Client: What is the target, and where is the site?

Consultant: It is ParB, a chromosome partitioning protein from Machinavirus, possibly just one domain. The site spans neighbouring strands, short helical stretches and adjoining loops.

Client: Here is the target sequence: MGTYREGPESTVTHRSHDYSVDALLDIAERHSLVQIPVSRIEWILNETTLDDERVKNADTDYPIIVLHEGSLYIVLDGAHRLAKAVAEGRDTIAAKILVPANLPKPVR

And the starting nanobody: QVQLVESGGRLVQTGGSLRLSCAASGDISNISIMGWFRQAPGKEREFVAAIGRRGGRTYYADSVAGRFTISRDNAKNTVALQMNSLKPEDTAIYYCAAFGFSSSGSFYSYWGQGTQVTVSS

Modelled complex:
């Protein structure tokens, strides 16, 4: 019986390196929960098509993961949760904010 | 994987103009937006301009609005930044970047190696 390999682990790509979402969540667990203005991070969603049902079912009780790099705030995890918050007209969303030094070892 | 290659950076005088180009190659299926960021010595990387892949909507930092114009050529998967009325404060390494989300919501960002723009007084 040959080894079965499932598809790729859930990952995000930043600056051409891949990071495990599970590793990001582990690191973010140690960070404080903050409220961040939606206006600071929604810019990418204007150009993104997300699954409407997943947006509808997203649970905004779970904080999104945001990378703060220079003048840029990037949603690394939680695009559907952010889209739901935007659709609800919320001014802020709960987040864990990381800086580049916080990023885990890339998986690739 | 997506590879981005910038070109066009050089020395120009205050008040001059310069056009940067960025070519994208590889699997661009999840790329929603392409743009330009810059980093001057001793400063943090900052947003300059971006353009949406589908709708062509453009975004500009306040510091460059009215002076810079971003455009794209979808047939060649390239993005260009036309920079007019250049100031010494525009001196920086300019990076092309591409961002997107997969259908499952995974984030992607890809960045080029950068091209140097120097604006002399």
């Amino acid at each position: 019986m040959g080894t079965y390999r499932e598809g790729p682990e859930s990952t995000v790509t930043h600056r051409s390196h891949d990071y495990s979402v599970d590793a990001l969540l582990d690191i973010a667990e140690r960070h404080s929960l903050v409220q961040i203005p939606v206006s600071r991070i929604e810019w990418i969603l204007n150009e993104t098509t997300l699954d409407d049902e997943r947006v509808k079912n997203a649970d905004t009780d779970y904080p999104i993961i945001v990378l703060h790099e220079g003048s840029l705030y990037i949603v690394l995890d939680g695009a559907h949760r952010l889209a739901k918050a935007v659709a609800e007209g919320r001014d802020t969303i709960a987040a864990k904010i990381l800086v580049p030094a916080n990023l885990p070892k890339p998986v690739r | 994987q997506v590879q981005l290659v910038e070109s066009g950076g050089r020395l120009v005088q205050t008040g001059g103009s310069l056009r940067l180009s960025c070519a994208a190659s590889g699997d661009i299926s999840n790329i929603s937006i392409m743009g330009w960021f810059r980093q001057a010595p001793g400063k943090e990387r900052e947003f300059v301009a971006a353009i949406g892949r589908r709708g062509g909507r453009t975004y500009y930092a306040d510091s460059v609005a009215g002076r810079f114009t971003i455009s794209r050529d979808n047939a060649k998967n390239t993005v260009a930044l036309q920079m007019n009325s250049l100031k010494p404060e525009d001196t920086a390494i300019y990076y092309c970047a591409a961002f997107g989300f997969s259908s499952s919501g995974s984030f992607y960002s890809y960045w080029g190696q950068g091209t140097q723009v120097t604006v002399s007084s």

Consultant: I number each chain sequentially, without an antibody scheme. All structures and outcomes here are computed predictions, untested by experiment. Each mutant is compared with the baseline, the best design so far.

Client: What does F101K do, in the nanobody's CDR3?

Consultant: It is predicted to be severely damaging. F101 rests against the target's I44, T48 and A79, whereas with lysine no reliable binding arrangement emerges. A charge probably suits this largely nonpolar patch badly.

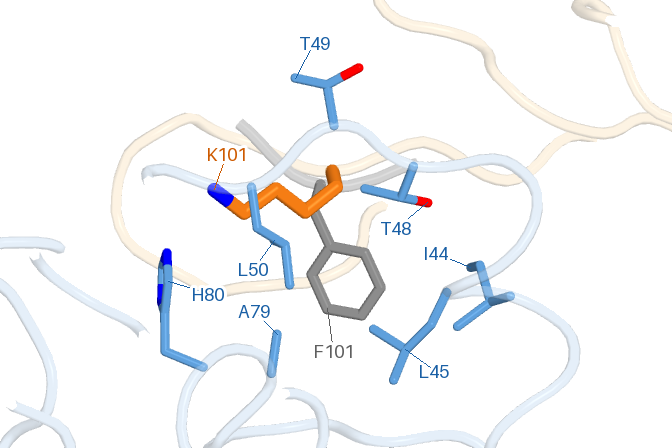
F101K near target I44, T48 and A79, with the old side chain gray, the new one orange and target residues blue. Dashes in these pictures mark polar contacts in a single prediction; the text goes by what most predictions agree on, which may be fewer bonds.

Client: And F101S?

Consultant: This mutant is also a far poorer predicted binder, again with no dependable placement. Serine is uncharged but small and polar, so losing the ring's hydrophobic bulk seems harmful in itself.

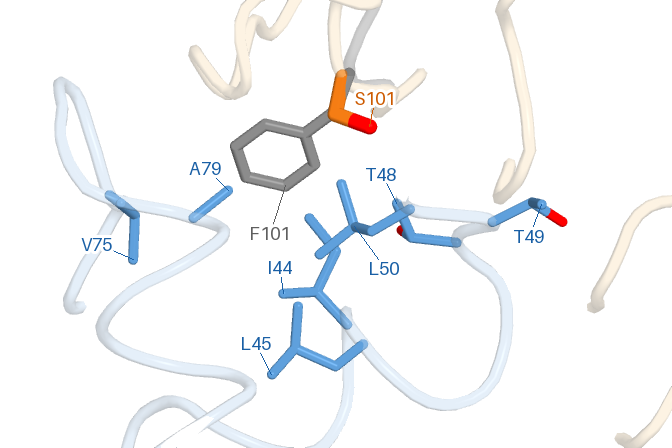
F101S with target I44, T48 and A79.

Client: What about F107L, further along CDR3?

Consultant: It gives a better predicted binder and becomes the baseline. Leucine gives up phenylalanine's contact with target V12 but still lies against I74 and L76. Its backbone keeps the hydrogen bond to target T13 and adds one to L76. The smaller hydrophobic side chain may let the loop settle closer to these strands.

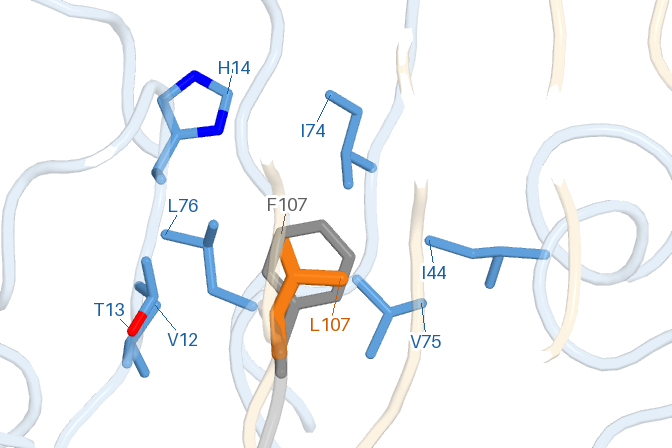
F107L among target V12, T13, I74 and L76.

Client: How does G52K fare in CDR2?

Consultant: It is predicted to be damaging. Glycine only grazes target E47, while lysine hydrogen-bonds to the backbone of target L45. However, nanobody S32 loses its hydrogen bond to target T48, and nanobody Y59 leaves target N46. The long side chain may displace its neighbours.

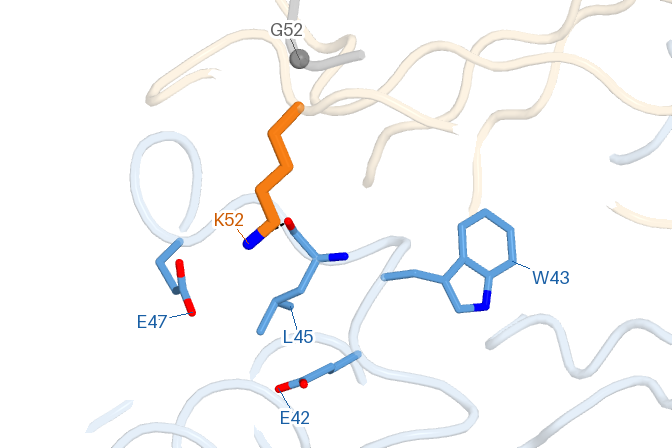
G52K beside target L45 and E47.

Client: What happens with S104I in CDR3?

Consultant: The substitution is predicted to be tolerated, with no gain, so the baseline stands. Serine skims the target's E6, S10, R54 and H80; isoleucine leans on S10. Extra hydrophobic surface apparently earns little in such polar surroundings.

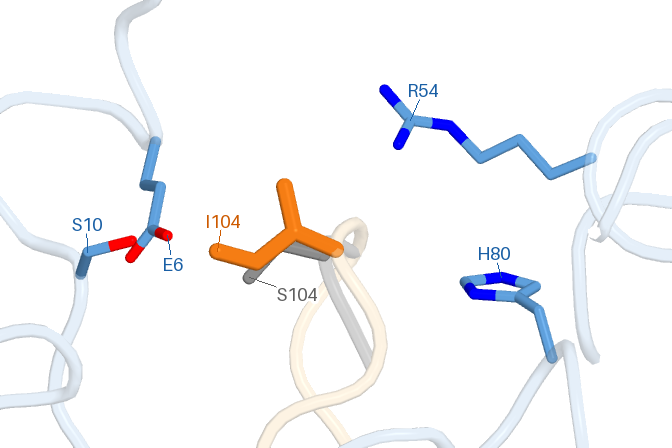
S104I near target E6, S10, R54 and H80.

Client: And Y108R, in the same loop?

Consultant: That is predicted to be advantageous, and it joins F107L in the baseline. Tyrosine hardly reaches target T13, whereas arginine hydrogen-bonds to the backbone of target P8 and T11. Its long reach and hydrogen-bond donors suit backbone carbonyls, which plausibly explains the gain.

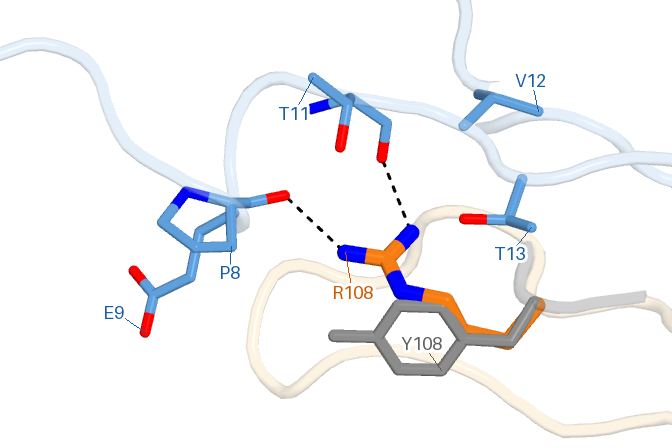
Y108R with target P8, T11 and T13.

Client: What does S32K do in CDR1?

Consultant: It makes a poorer predicted binder. Serine touches target E47 and T48 and hydrogen-bonds to T48. Lysine retains only the contact with T48, and forms no salt bridge with E47. A short hydroxyl side chain seems to fit better.

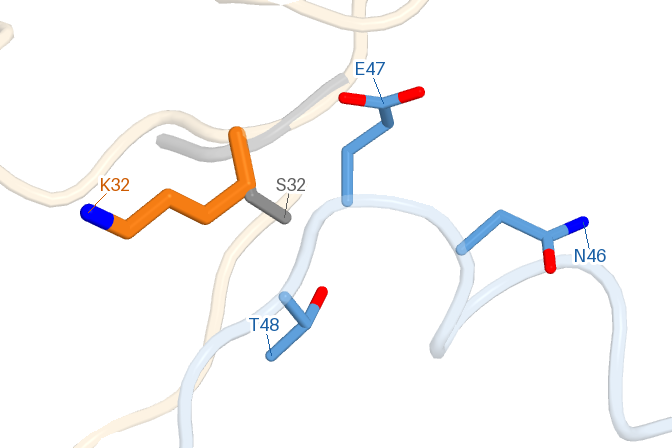
S32K beside target N46, E47 and T48.

Client: How about S104N?

Consultant: Predicted binding is essentially unchanged, and serine stays. In this baseline, serine hydrogen-bonds to the backbone of target E9; asparagine bonds to the target's R54 instead. That looks like an even trade.

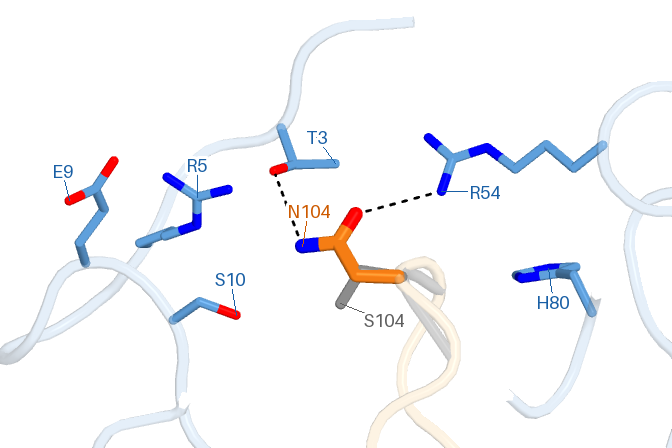
S104N near target E9 and R54.

Client: What about L107F, restoring phenylalanine with R108 present?

Consultant: The mutant is a much poorer predicted binder. The ring regains target V12 and keeps leucine's contacts with T13, I74 and L76, so its own contacts do not explain the drop. Elsewhere, nanobody G105 loses its backbone bond to target G78, and framework R45 its bond to target S71. The larger ring may shift how the nanobody sits.

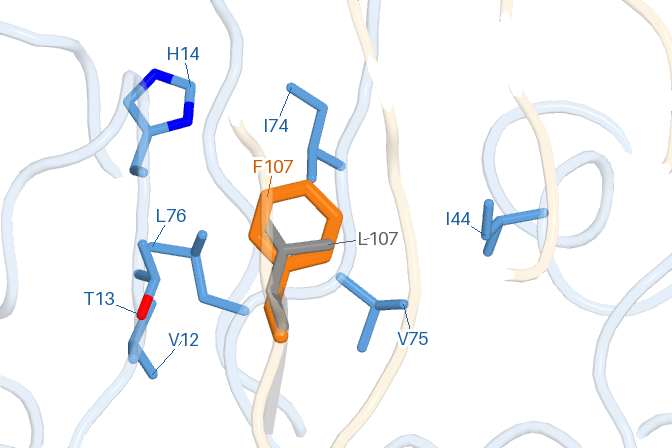
L107F among target V12, T13, I74 and L76.

Client: And G52K on the present baseline?

Consultant: Again it is predicted to be damaging. Where glycine scarcely meets target E47, lysine now forms a salt bridge. Yet the nanobody's S32 bond to target T48 and its Y59 contact with target N46 disappear as before. An attractive charge pair apparently cannot pay for that disturbance.

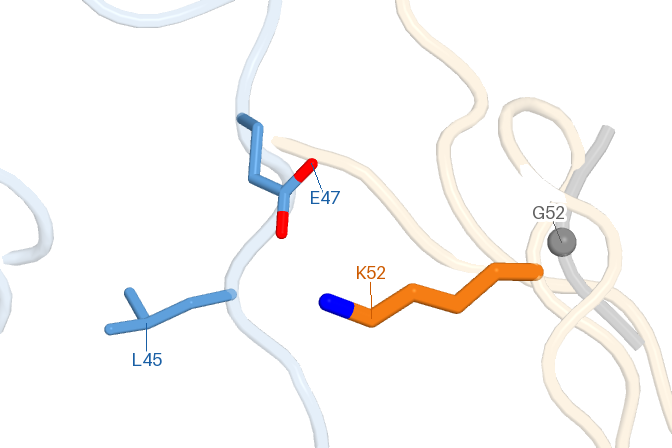
G52K with target L45 and E47.

Client: What does F101L do?

Consultant: Leucine is predicted to be tolerated, though no better, so F101 remains. Phenylalanine now contacts target I44, L45, V75 and A79; leucine keeps I44 and A79 and touches T48. Given the lysine and serine results, hydrophobic bulk seems to matter more than aromaticity.

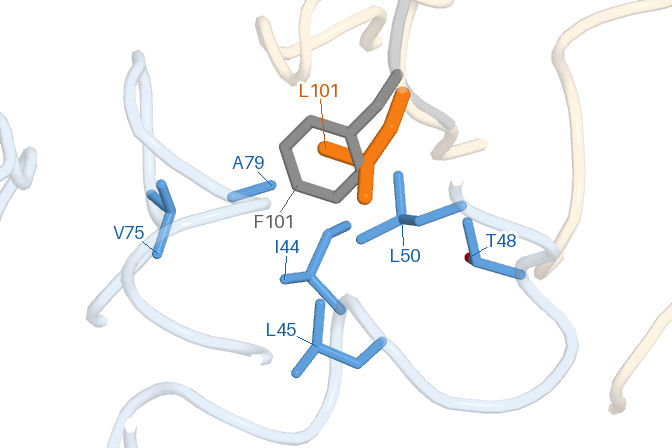
F101L with target I44, L45, T48, V75 and A79.

Client: And S103A, also in CDR3?

Consultant: It is about as good a predicted binder as the baseline, which stays. Alanine loses serine's hydrogen bond to target E9 but preserves the backbone bond to the target's R54. The hydroxyl appears dispensable.

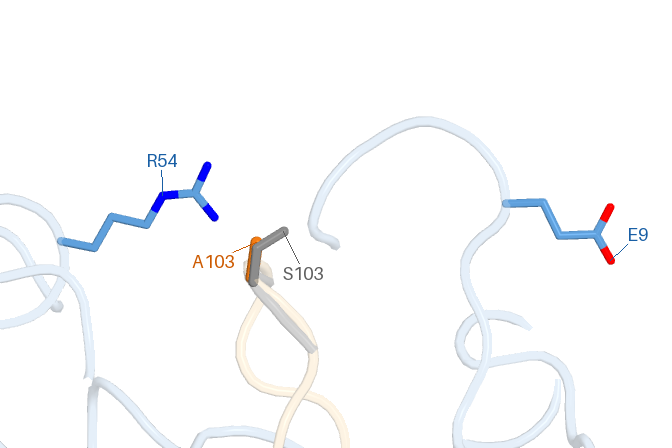
S103A beside target E9 and R54.

Client: How does F99L turn out, at the base of CDR3?

Consultant: It is predicted to be tolerated, without benefit, and is not kept. Phenylalanine lies against target W43 and I44, leucine against I44 alone. A smaller nonpolar contact seems sufficient.

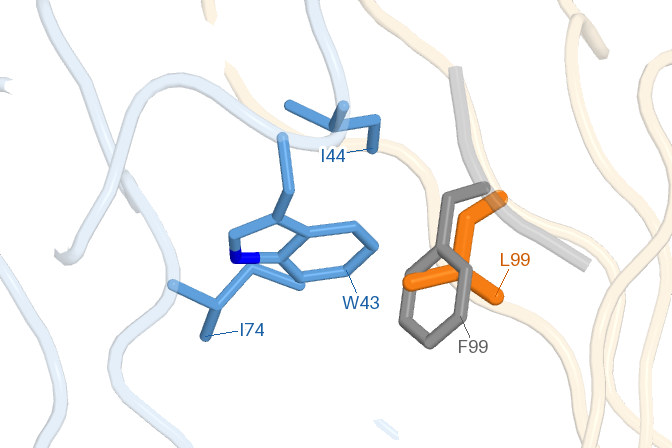
F99L near target W43 and I44.

Client: What about Y59D in CDR2?

Consultant: Predicted binding hardly changes, so tyrosine stays. It rests on target N46 and hydrogen-bonds to E47, while aspartate only brushes N46. New contacts may compensate: nanobody I33 meets target I44 and N46, and the backbone of nanobody R53 bonds to E47.

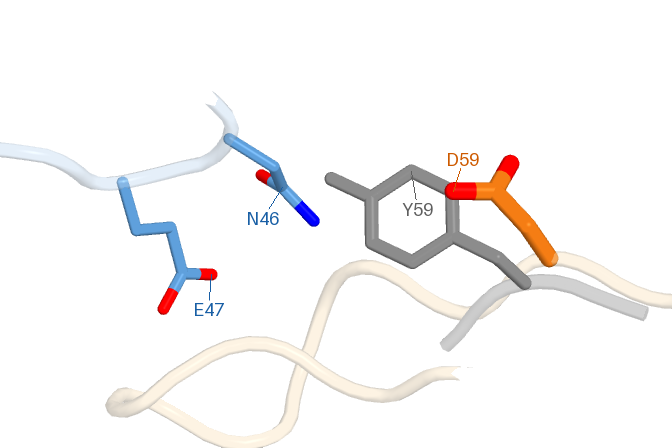
Y59D beside target N46 and E47.

Client: And G55I, in that same loop?

Consultant: This mutant is a better predicted binder and becomes the baseline. Isoleucine keeps glycine's backbone hydrogen bond to target E47 and adds side-chain packing against that residue. The nanobody's I33 and R53 gain the same contacts as with Y59D, which brought no improvement, so the added packing is the likelier cause.

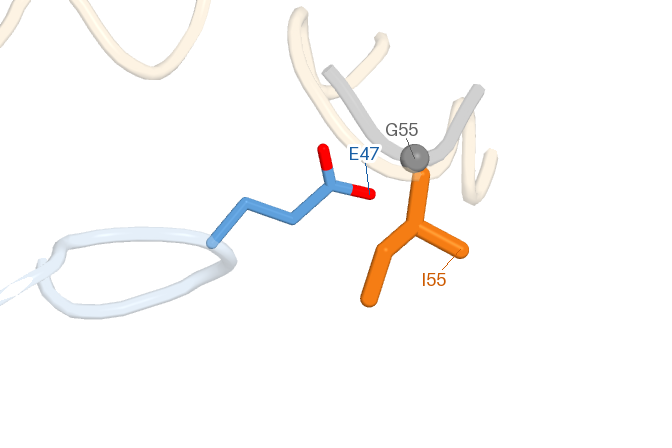
G55I next to target E47.

Client: What does F99R do?

Consultant: It is predicted to be strongly damaging. Arginine forms a salt bridge with target E69 but abandons phenylalanine's contacts with W43 and I44, and nanobody F101 loses target L45. Since leucine is tolerated here, the likely problem is replacing nonpolar packing with a charge.

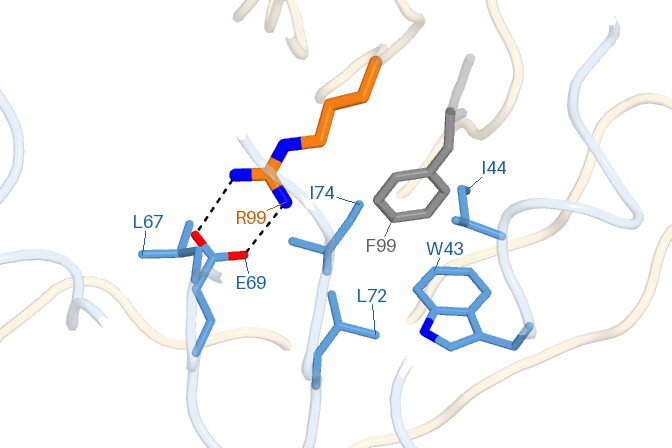
F99R with target W43, I44 and E69.

Client: And F101Y?

Consultant: Tyrosine is predicted to be tolerated, with no advantage, and is not adopted. It keeps phenylalanine's contacts with target I44, L45, V75 and A79 and adds T48, although nanobody R53 and R54 lose their backbone bonds to target E47. A hydroxyl seems acceptable while the ring remains.

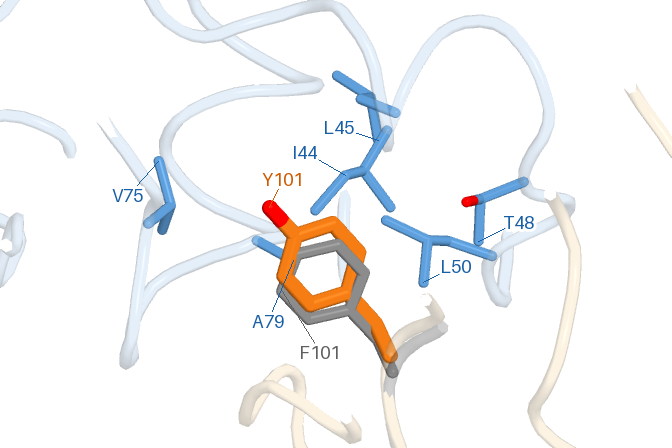
F101Y with target I44, L45, T48, V75 and A79.

Client: Which design is best overall?

Consultant: The one carrying F107L, Y108R and G55I. It is a far better predicted binder than the starting nanobody, with a confidently modelled interface.

Its sequence is: QVQLVESGGRLVQTGGSLRLSCAASGDISNISIMGWFRQAPGKEREFVAAIGRRIGRTYYADSVAGRFTISRDNAKNTVALQMNSLKPEDTAIYYCAAFGFSSSGSLRSYWGQGTQVTVSS

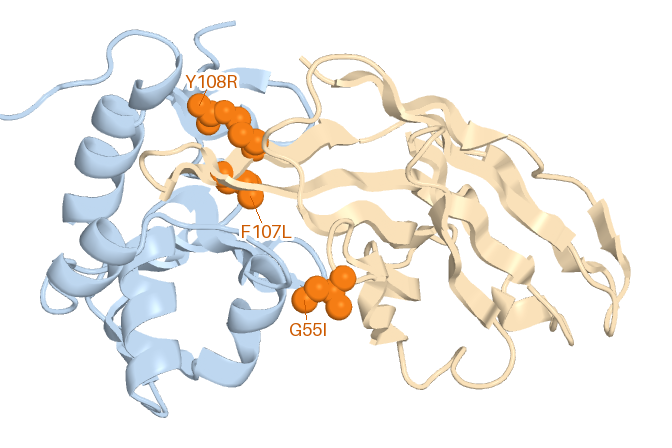
The final complex, with the target pale blue, the nanobody pale orange and the side chains changed by F107L, Y108R and G55I as orange spheres.

Client: So what does this target want from a binder?

Consultant: The predictions favor a CDR3 that pairs its backbone with the target, through nanobody G105, L107 and S109, supported by well-fitted hydrophobic side chains. At nanobody position 107, against target I74 and L76, they prefer leucine to phenylalanine. Position 101 needs nonpolar bulk near target I44 and A79, from phenylalanine, leucine or tyrosine, and position 99 takes phenylalanine or leucine against I44.

Around that core, they favor arginine at nanobody position 108, reaching the backbone of target P8 and T11. They also favor isoleucine at 55, where the CDR2 backbone bonds to target E47, and serine at 32, bonding to target T48. Nanobody positions 59, 103 and 104 accept the substitutions tried, without gain.

They argue against lysine or serine at 101, arginine at 99, and lysine at 32 or 52. A new salt bridge is not predicted to help here when it costs existing packing or hydrogen bonds.